Student: How does a binder grip a surface that mixes exposed strand backbone, greasy side chains and charges? The target is a DUF4019 domain-containing protein from Collimonas sp. OK412.

Target: MKRIFNLIPGLFICLLASMSNGAIAQESTSADALIQKGLVVLQQIDGNATGDVWENAASFVKMRILKETFVKNMNQARSTIGAVSGRRWASVVRIRYDADIQNTPAGLYANIDYATDLKDGHTVFELISFQLDPNGVWRMTGYVPRDKQ

Starting 93-residue minibinder: MRRRVISAHMEADPDDAPPPRTPAERRALARRAARLLRAEAAREGSPALLRAARLIDLGLERVVPGVQEFLDPDGTRVRARVLWLLPRRDDDD

The predicted pose of the binder on its target:
């Protein structure tokens, strides 16, 4: 038994395949996946981790907006609402652009809108937007908090 | 074609429909929304959409039609008709 390393080459092949990282895998486009990913971004924004949000944003966003400016603007936007007590998703919209529109690359986009309950009893709305990038990863493209739907 | 809205709970008809004005119209919208959510849940295997449909049927969430306006990254306004799934209005007096 201990001498059948050669009889289990599939274990080495599986490890080598794992080392290739499955680069062709696409993230799910389901509502569940998008809702969950949007909540992670909102938690990063709550925790003042907006630099990490920029690092994972869509490449066209990163090319157009400096990290420092993005962080400042996003933190200012978040500061317009108070402390959060809970979030519930309210809508999931997927939008396909069939061709480039000036500064908006063609592709699949998603908007997730949340009804956000504040600790002071008010409810506000927070929109998170994503673009599915060429590597199949949902990349953040926008955050829009507001007091009405 | 510049854009297409592809959504599990978006209304399928792009025409503007007036908001429901009567309890019967609101119930009809809720039933339609629940049917759309179940159909999309079946296609994509989404527990979140199925749960939402059940909450609508139980009267624990309400369906609010409207127009979502948002900006493309280039600042162009985009309008999409959406059905918002909102909690029951416990904050009404």

Tutor: The starting design pairs its strands with the backbone of target Ala90, Arg94 and Arg96, covers Trp89 and Ile95 with nonpolar groups, and offers hydrogen bonds to Asp32. All structures and binding effects here are model predictions, so experiments might show otherwise.

Student: Is A48N predicted to bind more weakly than the starting design, or more strongly?

Tutor: Probably neither; the predictions are roughly equal. Binder Ala48, in the second helix, already hydrogen-bonds to target Asp32 through its backbone. Asparagine adds a side-chain bond without evident benefit, so alanine stays.

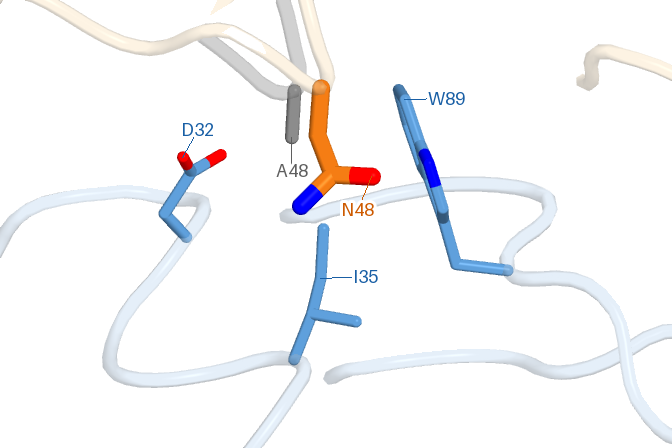
A48N is shown near Asp32, Ile35 and Trp89, with the old side chain gray, the new one orange and target residues blue. In every panel, a dashed line is a polar contact in that particular model; some don't hold up in repeat predictions, and the text doesn't count them.

Student: Does S46N+F70Y outperform the starting design?

Tutor: No, it is predicted to underperform. Binder Ser46, in a loop, hydrogen-bonds to target Asp32, and binder Phe70, on the second strand, rests against target Ile95. The mutant has no reliable placement, so neither mutation can be singled out.

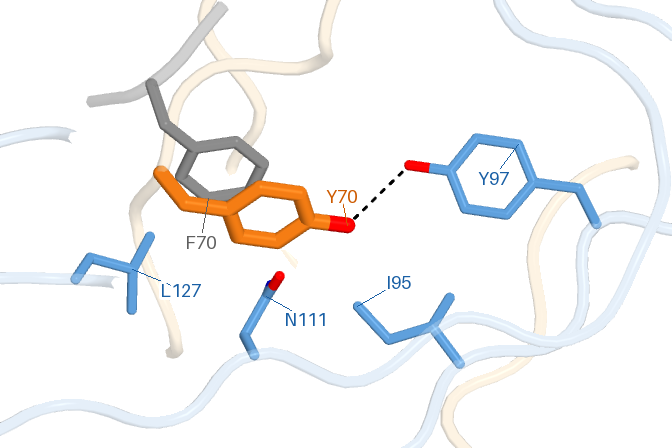
F70Y is shown with target Ile95, Tyr97, Asn111 and Leu127.

Student: Does D74L compromise predicted binding?

Tutor: Yes, severely, according to the prediction. Binder Asp74 lies in a loop against target Asn103, and with leucine the complex becomes uncertain. That contact hardly explains such a loss; perhaps aspartate helps shape the turn.

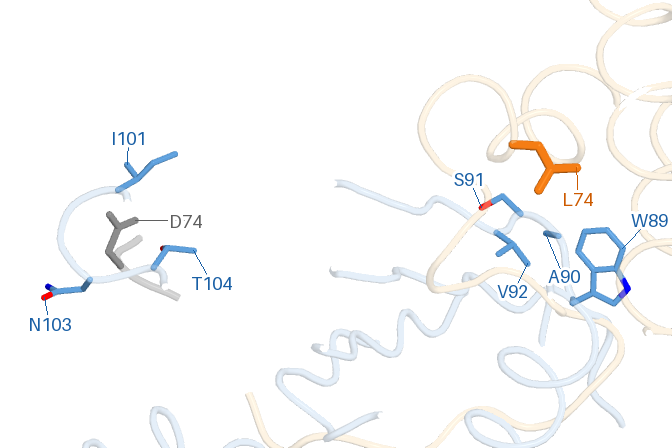
D74L is overlaid on the earlier pose, with target Trp89 to Val92, Ile101, Asn103 and Thr104.

Student: Is I6E+D74W expected to favour or disfavour binding?

Tutor: It strongly disfavours predicted binding, leaving no dependable pose. Binder Ile6, on the first strand, originally pairs with target Arg94 and leans on Arg96. Losing Asp74 again is a plausible cause, though the mutations are not separated.

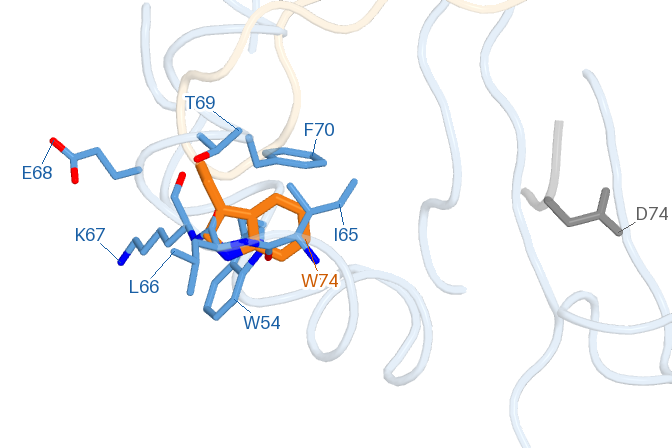
D74W is overlaid on the earlier pose, with target Trp54 and Ile65 to Phe70.

Student: Is P73Q+D74S predicted to bind more weakly or more strongly?

Tutor: Much more weakly, most likely. Binder Pro73 sits against target Phe60 and Thr104, and the mutant cannot be placed with confidence. Losing both rigid proline and aspartate may loosen the loop. The starting design remains the working design.

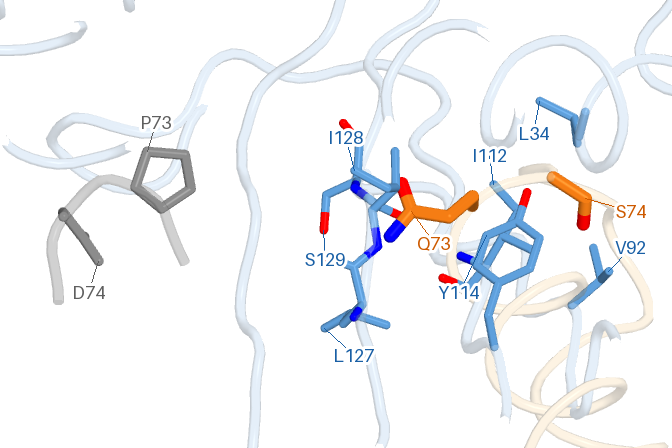
P73Q+D74S is overlaid on the earlier pose, with target Leu34, Val92, Ile112, Tyr114 and Leu127 to Ser129.

Student: Is it fair to say that R3Y outperforms the working design?

Tutor: Yes, in the prediction it does. Binder Arg3, just before the first strand, touches target Ile95 and Tyr97. Tyrosine keeps only the Tyr97 contact, but an uncharged ring may suit that aromatic neighbour better. Binder Leu71 also gains a backbone hydrogen bond to target Tyr97, and binder Val82 reaches target Val93. R3Y joins the working design.

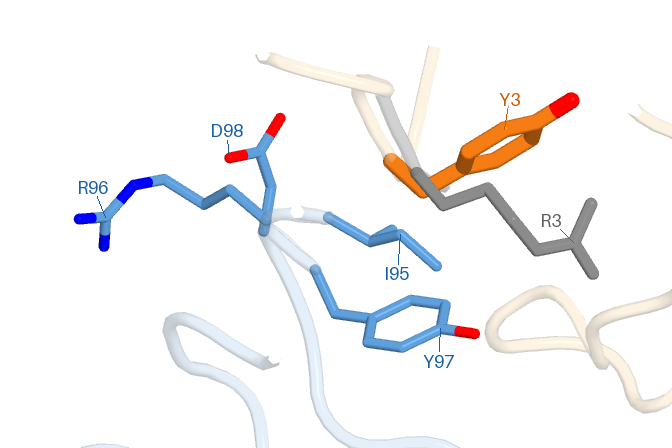
R3Y is shown with target Ile95, Arg96, Tyr97 and Asp98.

Student: With Tyr3 in place, does A48N compromise modelled binding?

Tutor: Yes, this time predicted binding falls. Asparagine again adds a hydrogen bond to target Asp32 while keeping the backbone one, so the contacts do not explain the decline. Ala48 stays.

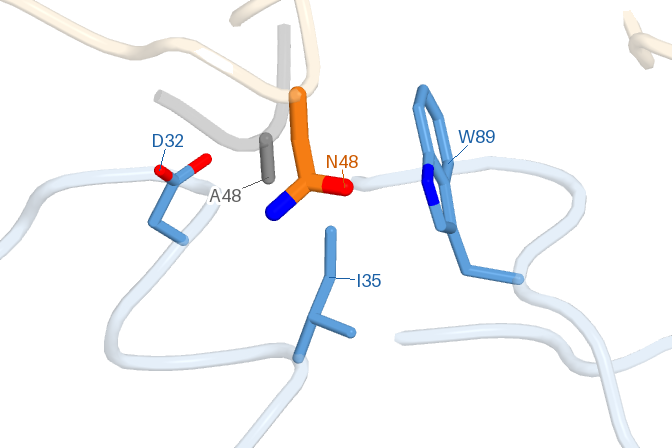
A48N is shown with target Asp32, Ile35 and Trp89.

Student: Comment on whether A48N+W84Y favours or disfavours predicted binding.

Tutor: It favours binding in the model. Binder Trp84, on the third strand, touches target Ala90 and Gln149 and hydrogen-bonds to Asp113. Tyrosine retains these, adds contacts with Ser91 and Phe125, and hydrogen-bonds to Arg146, plausibly because its hydroxyl can both donate and accept. Binder Asn48 loses its backbone bond to target Asp32 but meets Trp89. Since A48N alone hurts this design, W84Y appears to supply the gain. Both are carried forward.

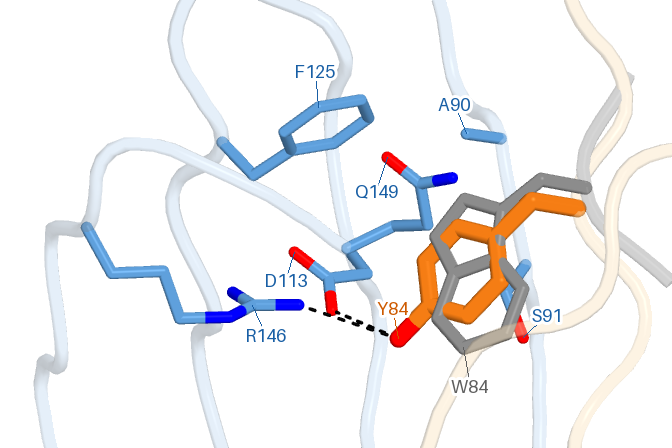
W84Y is shown with target Ala90, Ser91, Asp113, Phe125, Arg146 and Gln149.

Student: Is A80G+L85V expected to be weaker or stronger than the working design?

Tutor: Stronger, most likely. Both lie on the binder's third strand, where position 80 has no lasting target contact before or after. Val85 gives up leucine's contact with target Trp89 but keeps the backbone pairing with Ala90, and binder Asn48 regains its backbone bond to target Asp32. Valine's preference for strands may help, though the credit cannot be divided. The working design takes both.

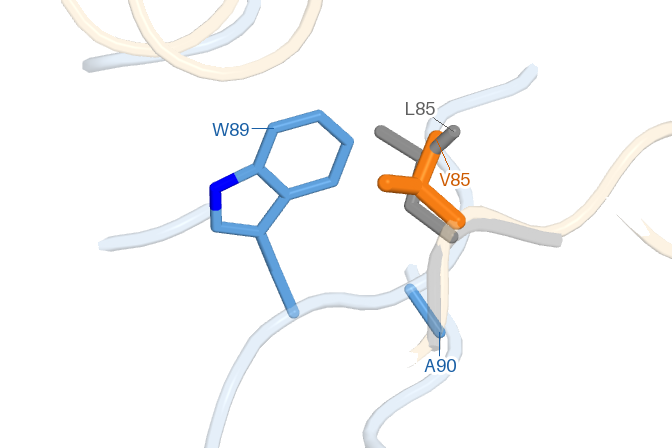
L85V is shown with target Trp89 and Ala90.

Student: Does H9P+D15A outperform the working design?

Tutor: No, predicted performance is on par, so it is not adopted. Binder His9, in a loop, hydrogen-bonds to target Ser91 and the Val92 backbone, whereas proline only grazes Arg94. A new bond from binder Ser7 to target Arg94 may compensate. Position 15 makes no persistent contact either way.

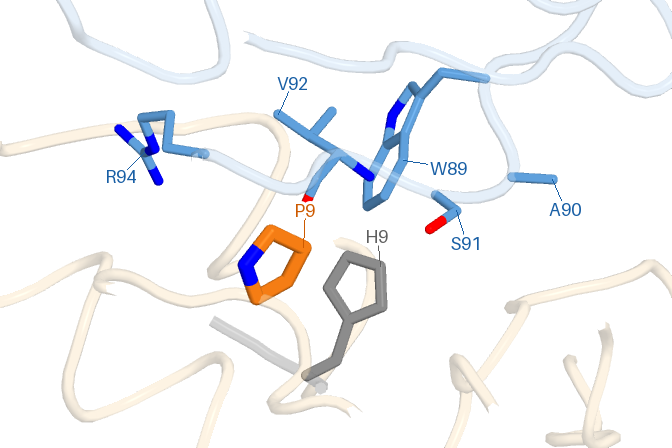
H9P is shown with target Trp89 to Val92 and Arg94.

Student: Does I6D+G66H compromise computed binding?

Tutor: Yes, it is expected to. Binder Asp6 keeps the pairing with target Arg94, and His66, on the second strand, presses against target Gln149, which glycine scarcely reaches. However, binder Arg4, Val64 and Gln68 lose contacts with target Arg96, Gln149 and Leu127, respectively. Histidine's bulk or aspartate's poor strand preference could be responsible.

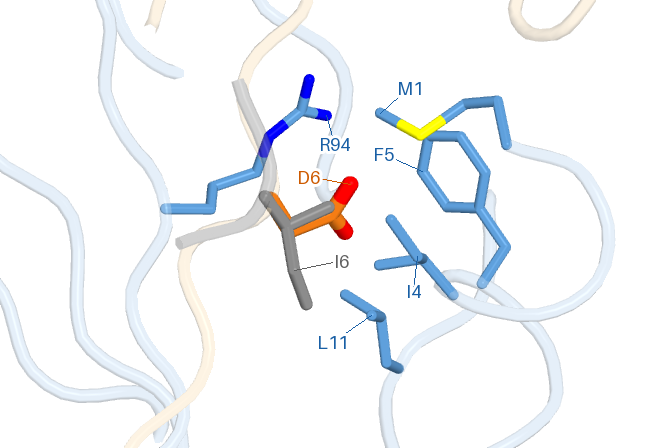
I6D is shown with the old binder overlaid on the new pose, alongside target Met1, Ile4, Phe5, Leu11 and Arg94.

Student: Is R4E+A8P expected to favour or disfavour binding?

Tutor: Neither, by prediction, and the working design stands. Binder Arg4, on the first strand, forms a salt bridge with target Asp98 but lies near the positive Arg96. Glutamate removes both attraction and repulsion, which may cancel, and preserves the backbone pairing. Binder Pro8 merely brushes target Val92 and Arg94, where alanine has no consistent contact.

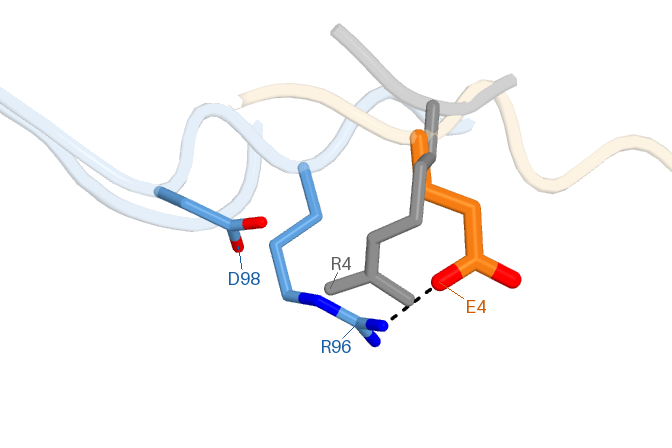
R4E is shown with target Arg96 and Asp98.

Student: Is I6N+E44K predicted to bind more weakly or more strongly?

Tutor: Probably neither, although the modelled pose shifts. Binder Asn6 loses isoleucine's pairing with target Arg94. On the binder's first helix, Lys44 gives up glutamate's salt bridge to target Arg94 and bond to the Ala31 backbone, and hydrogen-bonds to Thr29 instead. The contacts do not readily explain the tie, and neither mutation is kept.

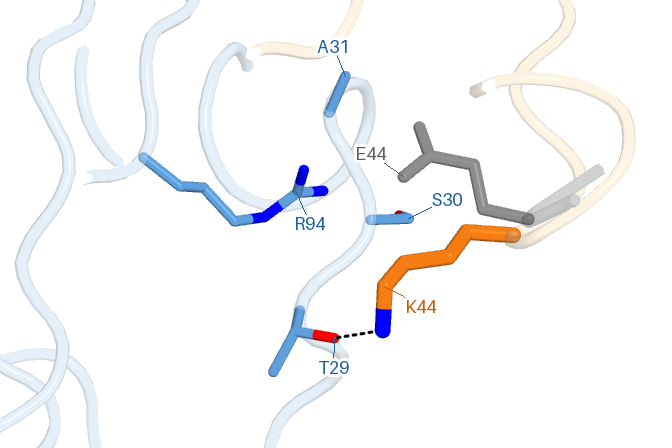
E44K is shown with target Thr29, Ser30, Ala31 and Arg94.

Student: Does V82S outperform the working design?

Tutor: No, it is predicted to underperform by a wide margin. Binder Val82, on the third strand, nestles against target Val93. Serine trades that for a hydrogen bond to target Ser91, and binder Gln68 loses target Leu127. Although binder Met10 now reaches target Val93, this spot seems to need its own nonpolar side chain.

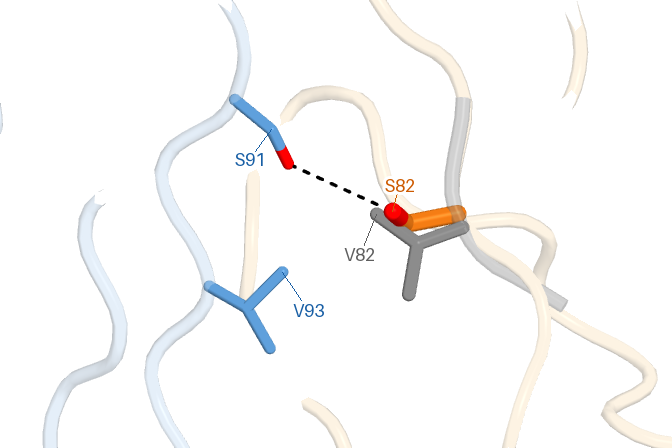
V82S is shown with target Ser91 and Val93.

Student: Does Y3D+S46N compromise modelled binding?

Tutor: Yes, the predicted loss is large, and no trustworthy pose emerges. The binder gives up the ring lying against target Ile95 and Tyr97, and the serine bonded to target Asp32. Aspartate seems ill suited to that greasy patch, but S46N also appears in an earlier weakened mutant, so either could contribute.

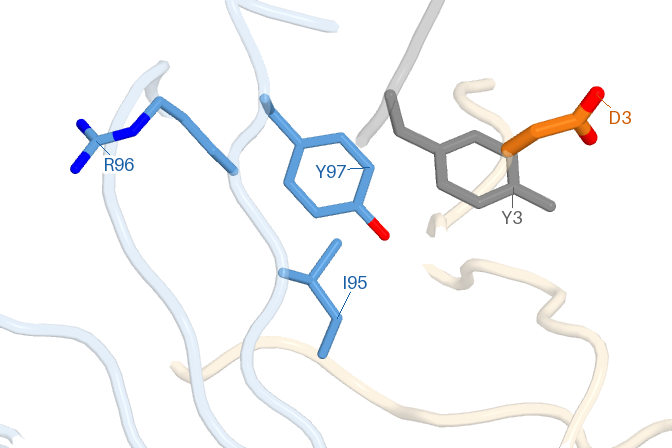
Y3D is overlaid on the earlier pose, with target Ile95, Arg96 and Tyr97.

Student: Comment on whether R4Q+I6E favours or disfavours predicted binding.

Tutor: It does neither in the model, so it is not retained. Binder Gln4 replaces the salt bridge to target Asp98 with a hydrogen bond, while Glu6 gains a salt bridge to target Arg96. Both keep their backbone pairing. Glutamate is tolerated here, which points further toward D74W in the earlier I6E+D74W loss.

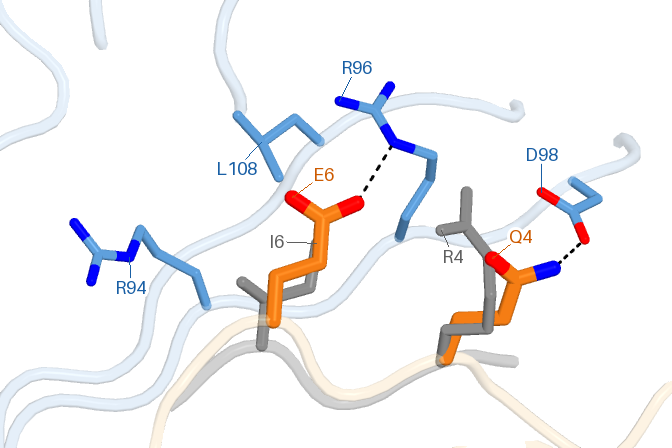
R4Q+I6E is shown with target Arg94, Arg96, Asp98 and Leu108.

Student: Which design is best overall?

Tutor: The one carrying R3Y+A48N+A80G+W84Y+L85V. It is predicted to bind far better than the start, with a confidently modelled interface.

Its sequence: MRYRVISAHMEADPDDAPPPRTPAERRALARRAARLLRAEAAREGSPNLLRAARLIDLGLERVVPGVQEFLDPDGTRVRGRVLYVLPRRDDDD

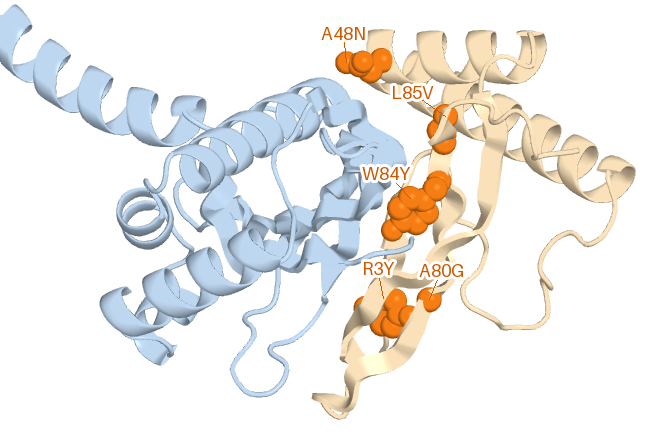
The whole final complex is shown with the target pale blue, the binder pale orange and side chains that differ from the start as orange spheres.

Student: So what does this target want from a binder?

Tutor: The predictions favour nonpolar cover along its exposed strand: an aromatic ring at binder position 3 against target Ile95 and Tyr97, and valine at 82 against Val93. At binder position 84 they favour tyrosine, whose hydroxyl can bridge target Asp113 and Arg146. Binder positions 4, 6 and 85 supply backbone pairing, with some freedom of side chain. Binder Ser46 and Asn48 meet target Asp32, though asparagine shows no benefit alone, and Gly80 with Val85 is supported only as a pair.

The predictions argue against replacing binder Asp74 or putting serine at 82 and, less certainly, against aspartate at 3 or asparagine at 46. An added hydrogen bond or salt bridge does not by itself promise better predicted binding, especially if it costs a nonpolar contact.